# Side-chain preferences of a minibinder on a DUF4369 protein

## The covered surface

The binder covers a largely helical face of a DUF4369 domain-containing protein from a Bacteroidales bacterium, where nonpolar side chains lie among charged ones. The starting design, a 64-residue minibinder, meets this face with its first and third helices.

Target sequence: MRNVLVVTFVFLSSTLLSQTVTTNDQSKQNDSRNRNRISILNGRSISFYLNHTQIDPRSKLFFKGELSVSNYAITYGVLDSVLTKNEETRPFYFFIFNQIVDLSDEEMRDFVSNRCLEFVEKYPCEYFATFNEQDIDINVVKWTTYIGQALKDKSHYADFRSVVDYKINGTCSGIQDLWKSFKAEVRMCLVQ

Starting binder: MRKELTLEEFLEVHAILEIGAAAGNTEPAKLISDEVKALYKKQKKEYKEKFKKLDEENGLEFTG

The predicted pose of the binder on its target:
């Protein structure tokens, strides 16, 4: 029933598809305005990050809206930087990385998916703590879908779960239910 | 009228109802109709049973 309508009238008939297109346009405009108007990130002013000498100047241009995600050479540099061990700069790269996740196309998907997986494995407490923050908009379905995609290629769901369980055990409070629900959604992506 | 959610719709609803609630973000859930919630609940049970069967066939403990 729905499959015929989706195939035949993708541009005209589906309320979900129509809402998605309209909502995505407004959401992307709102995200651009939020990116340009954010004043505090992880308890520090945006000027702290924009003046930080160890942050890649190209990442700052991307934040300012002066570079596009389609500039792959610069975008891939940002994707690597999100995994930095530098706790002082990582929040800026994580903010930008979430913009890239939201805007990513099929060409970037493999790299973005691997970085989503690696970030949650490396910094799960930081990742889940941001779900309570209002200044970062996390596209949860893209994150879980991308992680599921990366794990399917590696066949490592059990290892992923064990790595994250170990790291959040005794070090993160108040996020255990969030992790439980998040990993369940990742697993649901793997049965496809 | 609807018989089931697509996987994409199911994942969106699961993210709102379970992940959002766990993060303390409950306002989006109020926008989901009772019909969609009922479909979600039914399909969640079906997925849970499928994973339980698959884990048992592979000798794994089902963890949800």
């Amino acid at each position: 029933m729905r499959n015929v309508l989706v195939v035949t009238f993708v541009f005209l008939s589906s309320t979900l598809l129509s809402q998605t297109v309209t909502t995505n346009d407004q959401s992307k405009q709102n995200d651009s305005r939020n990116r340009n108007r954010i004043s505090i990130l992880n308890g520090r002013s945006i000027s702290f990050y924009l003046n930080h000498t160890q942050i890649d100047p190209r990442s700052k241009l991307f934040f300012k809206g002066e570079l596009s995600v389609s500039n792959y050479a610069i975008t891939y540099g940002v994707l690597d930087s999100v995994l930095t061990k530098n706790e002082e700069t990582r929040p800026f790269y994580f903010f930008i990385f979430n913009q890239i996740v939201d805007l990513s196309d099929e060409e970037m998907r493999d790299f973005v998916s691997n970085r989503c997986l690696e970030f949650v494995e490396k910094y799960p407490c930081e990742y889940f703590a941001t779900f309570n923050e209002q200044d970062i908009d996390i596209n949860v379905v893209k994150w879980t879908t991308y992680i599921g995609q990366a794990l399917k290629d590696k066949s490592h769901y059990a290892d992923f779960r064990s790595v994250v369980d170990y790291k959040i055990n005794g070090t993160c409070s108040g996020i255990q239910d969030l992790w439980k629900s998040f990993k369940a959604e990742v697993r649901m992506c793997l049965v496809q | 009228m609807r018989k089931e959610l697509t996987l994409e719709e199911f994942l969106e609803v699961h993210a709102i109802l379970e992940i959002g609630a766990a993060a303390g973000n409950t306002e989006p859930a109020k926008l989901i109709s009772d019909e969609v919630k009922a479909l979600y609940k039914k399909q969640k049970k079906e997925y849970k049973e499928k994973f339980k069967k698959l884990d048992e066939e592979n000798g794994l403990e089902f963890t949800g």

All structures are computed, and each effect reflects a model's assessment of the interface rather than a measurement. Every variant is built on the running best and compared with it. Residues numbered above 64 belong to the target, and lower numbers belong to the binder unless stated otherwise.

## The first helix, opposite Ser181 and Glu185

The first variant changes glutamate 18 to glutamine, at a position that only grazes Ser181. The substitution is predicted to be severely damaging, and no reliable binding mode emerges. Loss of the charge may matter, but so faint a contact does not explain the result.

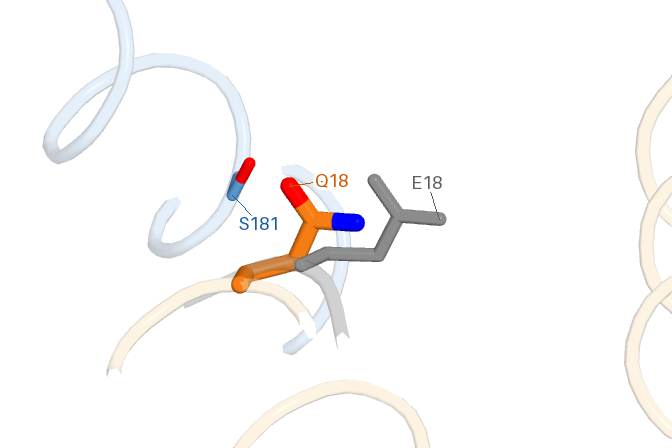
Glutamate 18 to glutamine near Ser181, overlaid on the earlier pose, with the old side chain gray, the new one orange and target residues blue. The close-ups each come from a single predicted structure, whose polar contacts are dashed; some don't hold up in repeat predictions, and the text doesn't count them.

Alanine 15 to serine is paired with phenylalanine 62 to arginine. The backbone of Ala15 hydrogen-bonds to Glu185, while Phe62, in the terminal loop, brushes Arg187. Together they are predicted to be highly damaging, leaving the binder's placement uncertain. Both add polarity, and their effects cannot be separated.

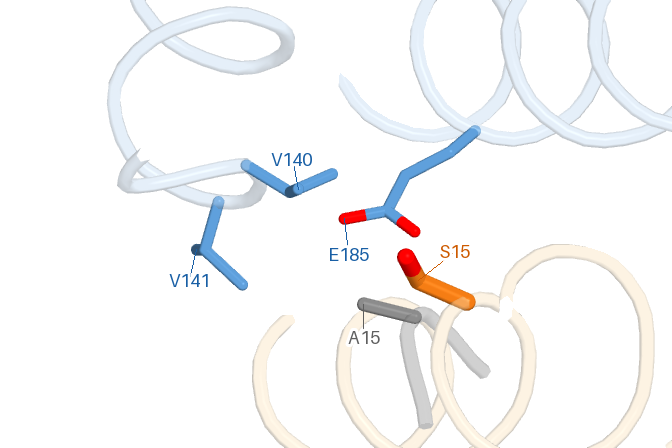
Alanine 15 to serine, overlaid on the earlier pose, with Val140, Val141 and Glu185.

Isoleucine 19 to leucine alters a side chain nestled among Phe131, Val140, Ser181, Phe182 and Glu185. Though conservative, it is predicted to be very damaging, and the model cannot dock the variant with confidence. The two residues are isomers, which suggests that this pocket is sensitive to where the side chain branches.

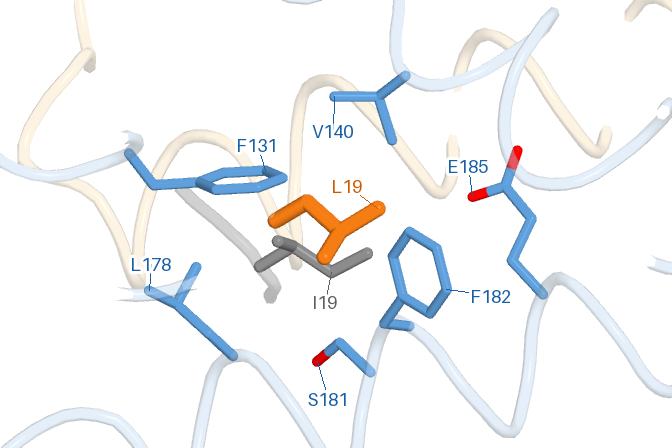
Isoleucine 19 to leucine among Phe131, Val140, Ser181 and Phe182.

## The third helix, opposite Arg187

Leucine 54 to phenylalanine replaces a residue with no lasting target contact. This is predicted to be advantageous, and the variant becomes the running best. The binder shifts, and the ring lies against Lys154, Tyr157, Arg187, Leu190 and Val191. Glu57 gains a salt bridge to Lys154, Asn58 meets the same lysine, and Leu60 reaches Tyr157. The larger, flat side chain probably spans a gap to nonpolar surface, including the hydrocarbon stems of the lysine and arginine.

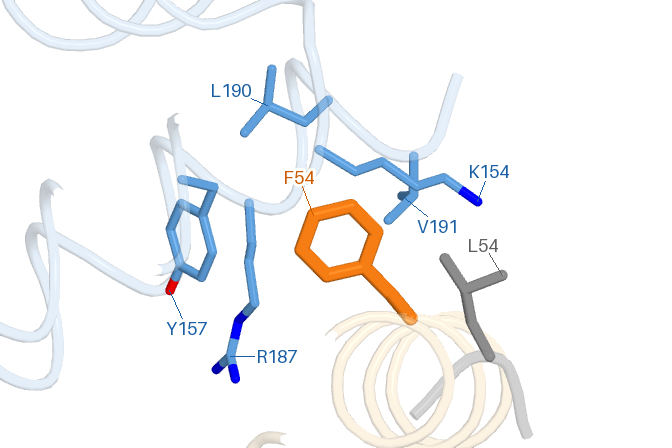
Leucine 54 to phenylalanine, with the old binder on the new pose, beside Lys154, Tyr157, Arg187, Leu190 and Val191.

Phenylalanine 54 to glycine removes that ring, while asparagine 58 to aspartate alters a neighbour of Lys154. The pair is predicted to be damaging. The binder moves again, Gly54 makes no persistent contact, and the Glu57 salt bridge disappears, although Asp58 forms a backbone hydrogen bond with Arg161. Lost ring packing is a plausible cause, but it is not isolated here.

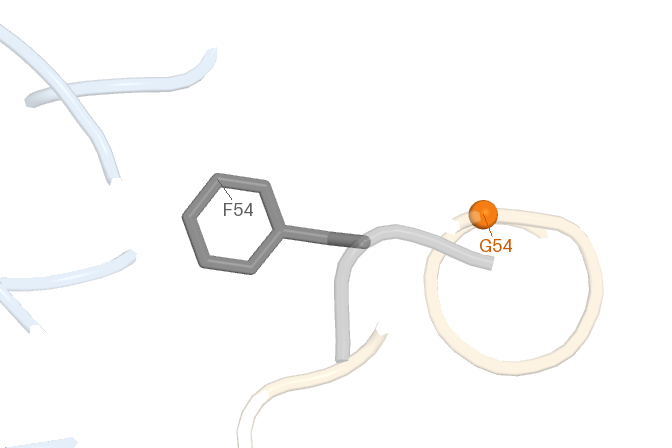
Phenylalanine 54 to glycine, with the old binder on the new pose and no target residue near enough to draw.

Phenylalanine 51 to proline affects a residue resting on Arg187, Met188 and Val191. The predicted effect is severely damaging, with no dependable docked structure. Proline lacks the amide hydrogen needed for helical hydrogen bonding and probably distorts the third helix.

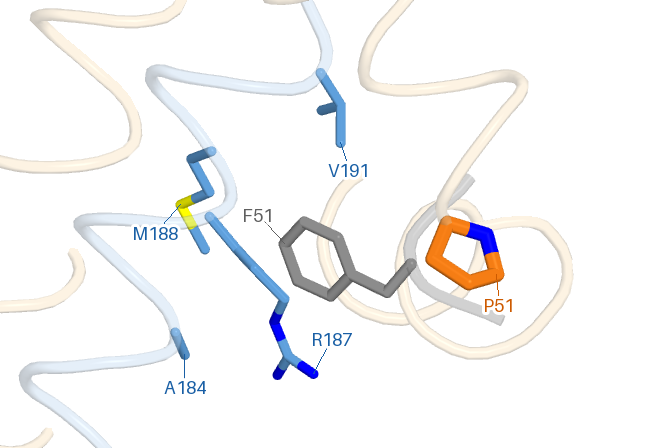
Phenylalanine 51 to proline, overlaid on the earlier pose, with Arg187, Met188 and Val191.

## The Val140 and Tyr157 sides of the interface

Alanine 15 to leucine enlarges the residue whose backbone bonds to Glu185. It is predicted to be strongly damaging, and no convincing complex forms. The helix may approach the target too closely here to accommodate the extra bulk.

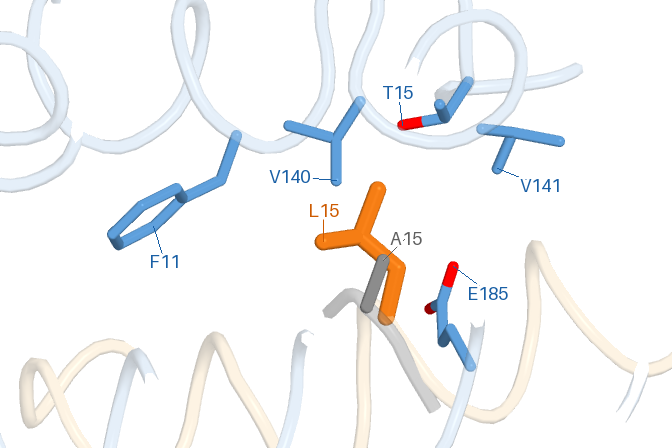
Alanine 15 to leucine near Val140, Val141 and Glu185.

Isoleucine 19 to histidine, in the Phe131 pocket, accompanies aspartate 55 to glutamine, which changes a residue now salt-bridged to both Arg161 and Arg187. This combination is predicted to be highly damaging, and the binder has no secure position. Either a polar ring in the pocket or the loss of charge pairing could be responsible.

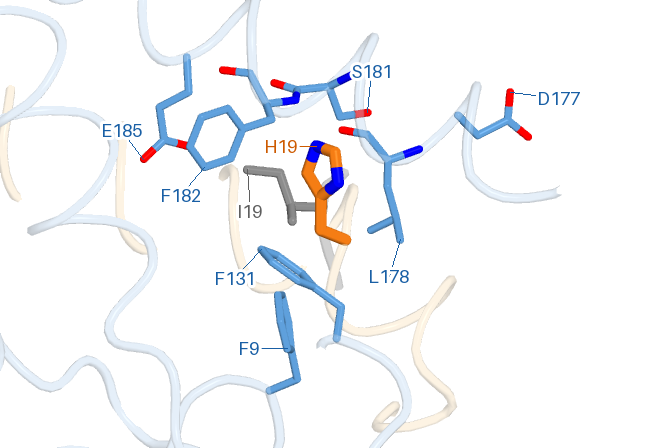
Isoleucine 19 to histidine, overlaid on the earlier pose, with Phe131, Leu178 and Phe182.

Phenylalanine 54 to proline exchanges the ring lying between Tyr157, Leu190 and their neighbours. The substitution is predicted to be very damaging, with no trustworthy arrangement of the two chains. It probably both sacrifices the packing and disturbs the helix.

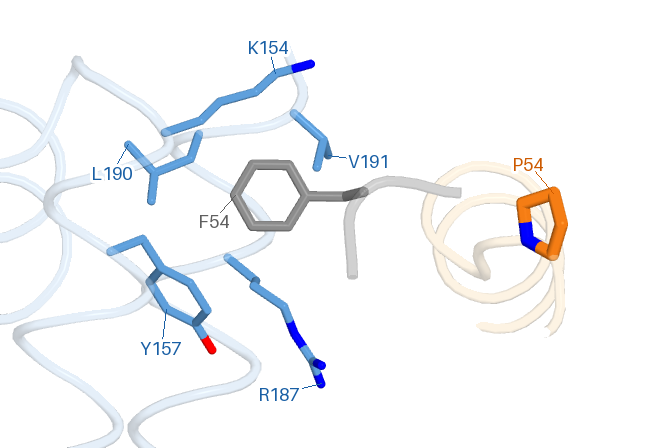
Phenylalanine 54 to proline, overlaid on the earlier pose, with Tyr157, Arg187 and Leu190.

Leucine 60 to tryptophan enlarges a loop residue that touches Tyr157, Ala158 and Arg161. It is predicted to be tolerated, without a clear gain, so leucine stays. Trp60 keeps only Ala158, and Phe54 loses Tyr157 and Arg187, while Tyr47 reaches Met188 and Thr63 makes a backbone hydrogen bond with Lys183. These gains and losses appear to cancel.

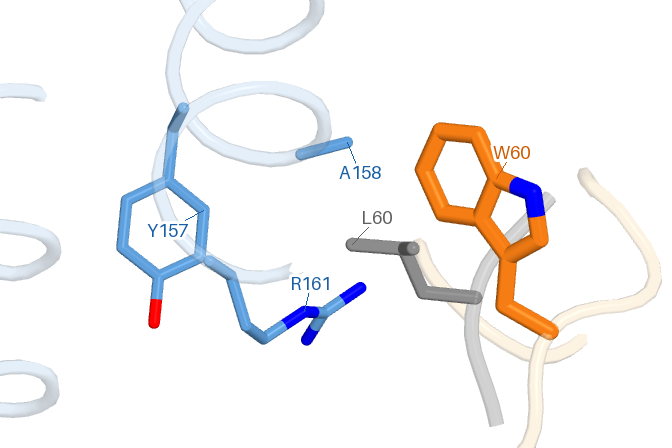
Leucine 60 to tryptophan beside Tyr157, Ala158 and Arg161.

Isoleucine 19 to glutamine returns to the pocket lined by Phe131, Val140 and Phe182. A severely damaging effect is predicted, and the docking is again unresolved. An amide is costly to bury among nonpolar groups, though the leucine result suggests that shape matters as well as polarity.

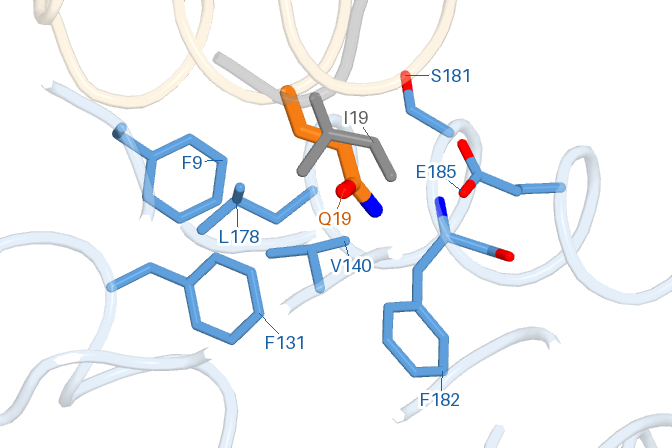
Isoleucine 19 to glutamine, overlaid on the earlier pose, with Phe131, Val140 and Phe182.

Alanine 15 to glycine strips the methyl group from the residue bonded to Glu185. This too is predicted to be highly damaging, yielding no reliable complex. Since both larger and smaller residues fare badly, alanine probably offers the combination needed: a compact fit and strong support for the helix.

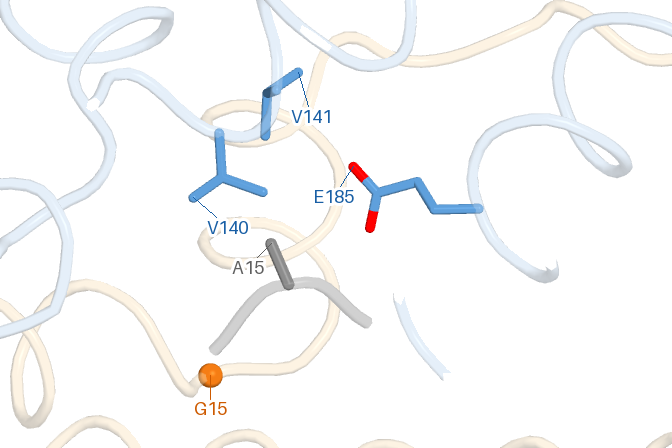
Alanine 15 to glycine, overlaid on the earlier pose, with Val140, Val141 and Glu185.

## Around Met188 and Arg161

Leucine 31 to lysine, in the second helix, is combined with phenylalanine 51 to histidine. Leu31 skims the target's Phe11, and Phe51 covers Arg187, Met188 and Val191. The variant is predicted to be strongly damaging. Lys31 has no stable contact, and His51 keeps Arg187 and Met188 but not Val191. Histidine may be too polar for this patch, although the lysine could also contribute.

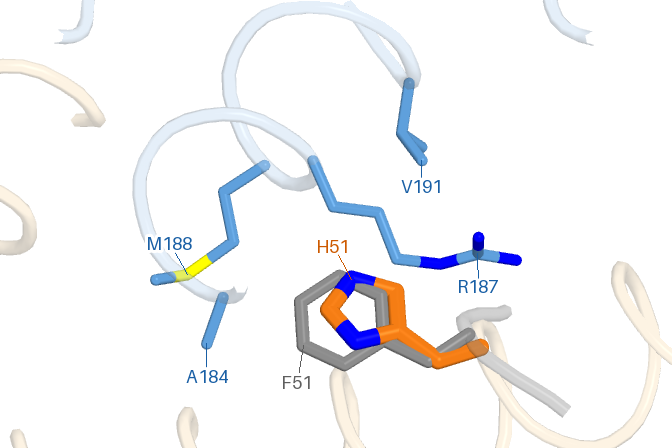
Phenylalanine 51 to histidine beside Arg187, Met188 and Val191.

Asparagine 58 to serine shortens a residue lying against Lys154, and glutamate 61 to tyrosine replaces a loop residue with a backbone hydrogen bond to Arg161. Jointly they are predicted to be damaging. In a shifted pose, Ser58 scarcely reaches Lys154 and Tyr61 holds no target contact. Either loss could account for the decline.

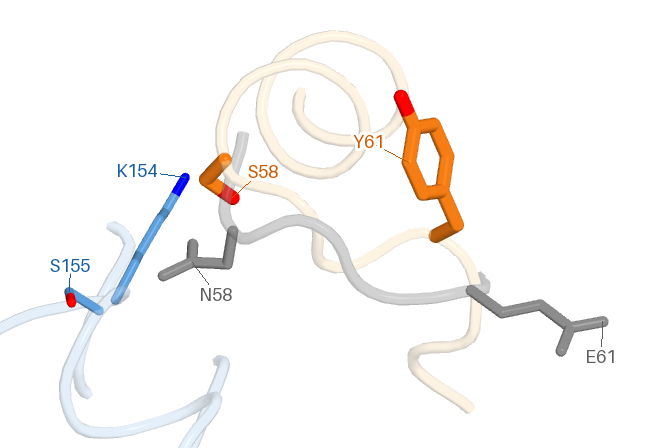
Asparagine 58 to serine and glutamate 61 to tyrosine, with Lys154 and Ser155.

Phenylalanine 51 to isoleucine puts an aliphatic side chain in place of the ring on Arg187, Met188 and Val191. The change is predicted to be advantageous and is carried into the running best. Ile51 retains Arg187 and Met188, Lys50 takes up Val191, Tyr47 meets Met188, and Ala15 reaches Val140. Ile16 and Pro28 leave the target's Phe11. A smaller side chain that remains nonpolar and fits within a helix may let the surfaces settle together better.

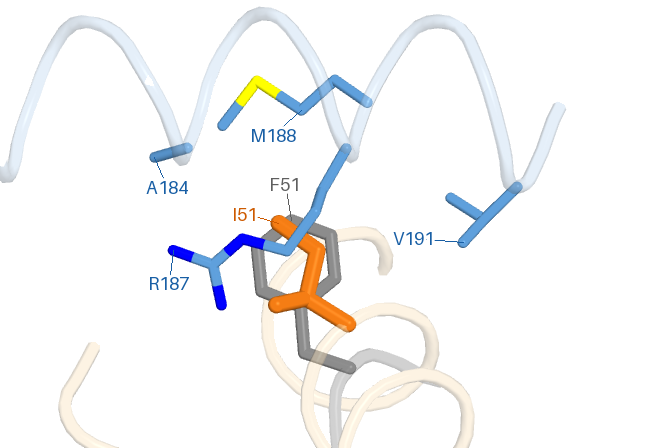
Phenylalanine 51 to isoleucine beside Ala184, Arg187, Met188 and Val191.

Histidine 14 to lysine comes with serine 33 to isoleucine. His14 rests against Ser181, Glu185 and Met188 and hydrogen-bonds to Glu185, whereas Ser33, in a loop, has no regular partner on the target. The pair is predicted to be severely damaging, and the binding mode becomes uncertain. Lysine could pair with the glutamate but may not reproduce the ring's fit; an effect of Ile33 cannot be excluded.

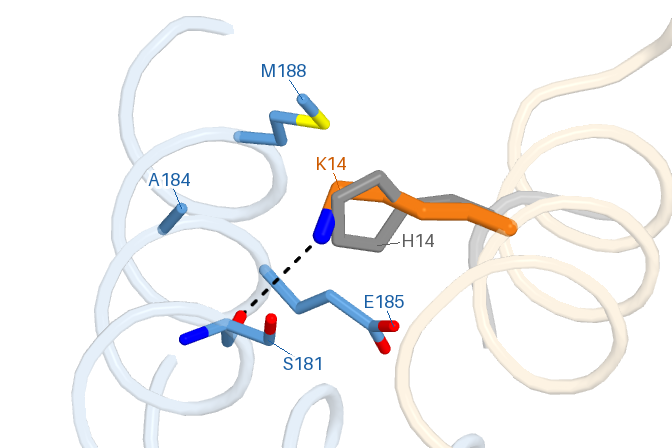
Histidine 14 to lysine with Ser181, Glu185 and Met188.

Glutamate 4 to lysine and threonine 63 to aspartate alter opposite ends of the chain. Glu4 makes no sustained target contact, and Thr63 lightly touches Arg161, Lys180 and Lys183. The variant is predicted to be advantageous, and both substitutions join the running best. Lys4 remains free of the target, while Asp63 forms salt bridges with Arg161, Lys183 and Arg187, despite the like charge of nearby Asp165. Complementing this basic cluster is a likely explanation, though neither substitution is tested alone.

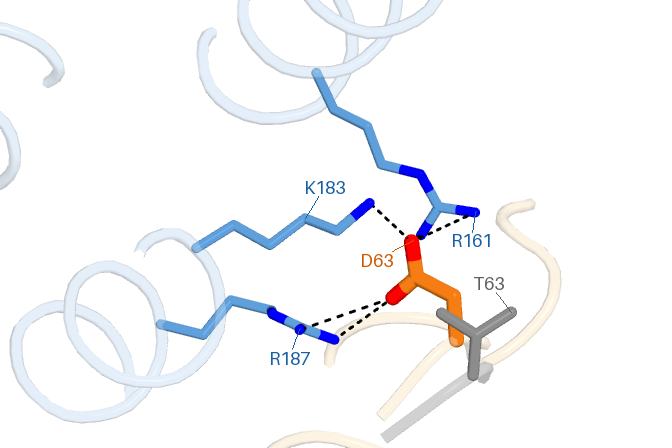
Threonine 63 to aspartate among Arg161, Lys183 and Arg187.

Glutamate 61 to tyrosine now appears alone, at the residue with a backbone bond to Arg161. It is predicted to be highly damaging. Tyr61 again finds no lasting partner, and contacts lapse between His14 and Ser181, Phe54 and Lys154, and Glu9 and the target's Leu16. Glutamate may help to hold the loop near the basic cluster, with consequences across the interface.

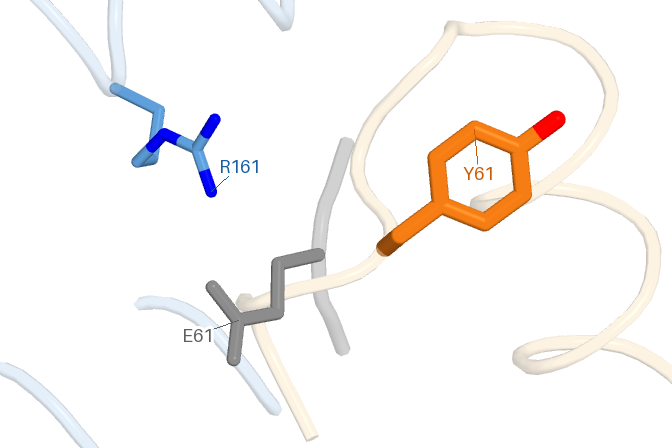
Glutamate 61 to tyrosine beside Arg161.

## The interface as a whole

The best design overall carries Lys4, Ile51, Phe54 and Asp63. Its interface is modelled with confidence and is predicted to be far better than that of the starting design.

Final binder: MRKKLTLEEFLEVHAILEIGAAAGNTEPAKLISDEVKALYKKQKKEYKEKIKKFDEENGLEFDG

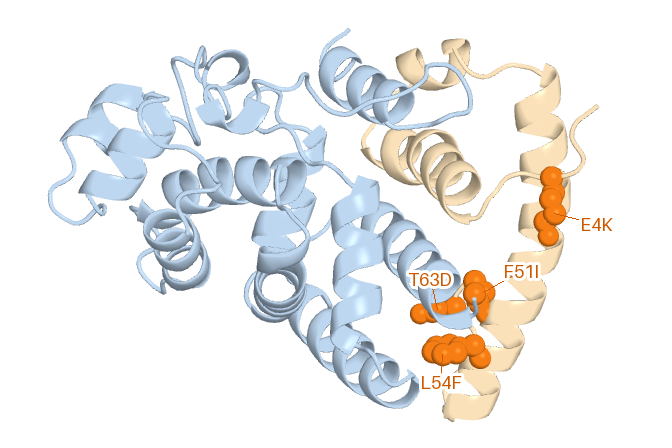
The final complex, with the target pale blue, the binder pale orange and side chains that differ from the start as orange spheres.

On the first helix, the predictions favor a precise fit: isoleucine at 19 in the Phe131 and Phe182 pocket, alanine at 15 beside Val140 and Glu185, and glutamate at 18, for reasons the contacts leave open. Histidine at 14 also appears worth keeping, on the evidence of a paired substitution.

On the third helix, they favor an aromatic ring at 54, reaching Tyr157 and Leu190, and a compact nonpolar residue at 51, against Met188. Acidic residues at 55, 61 and 63 suit the region around Arg161, Lys183 and Arg187, although only position 61 is examined in isolation. Extra bulk at 60 brings no predicted benefit. The changes to avoid are proline in the third helix, a larger or smaller residue at 15, altered shape or added polarity at 19, and loss of negative charge facing the target's basic cluster.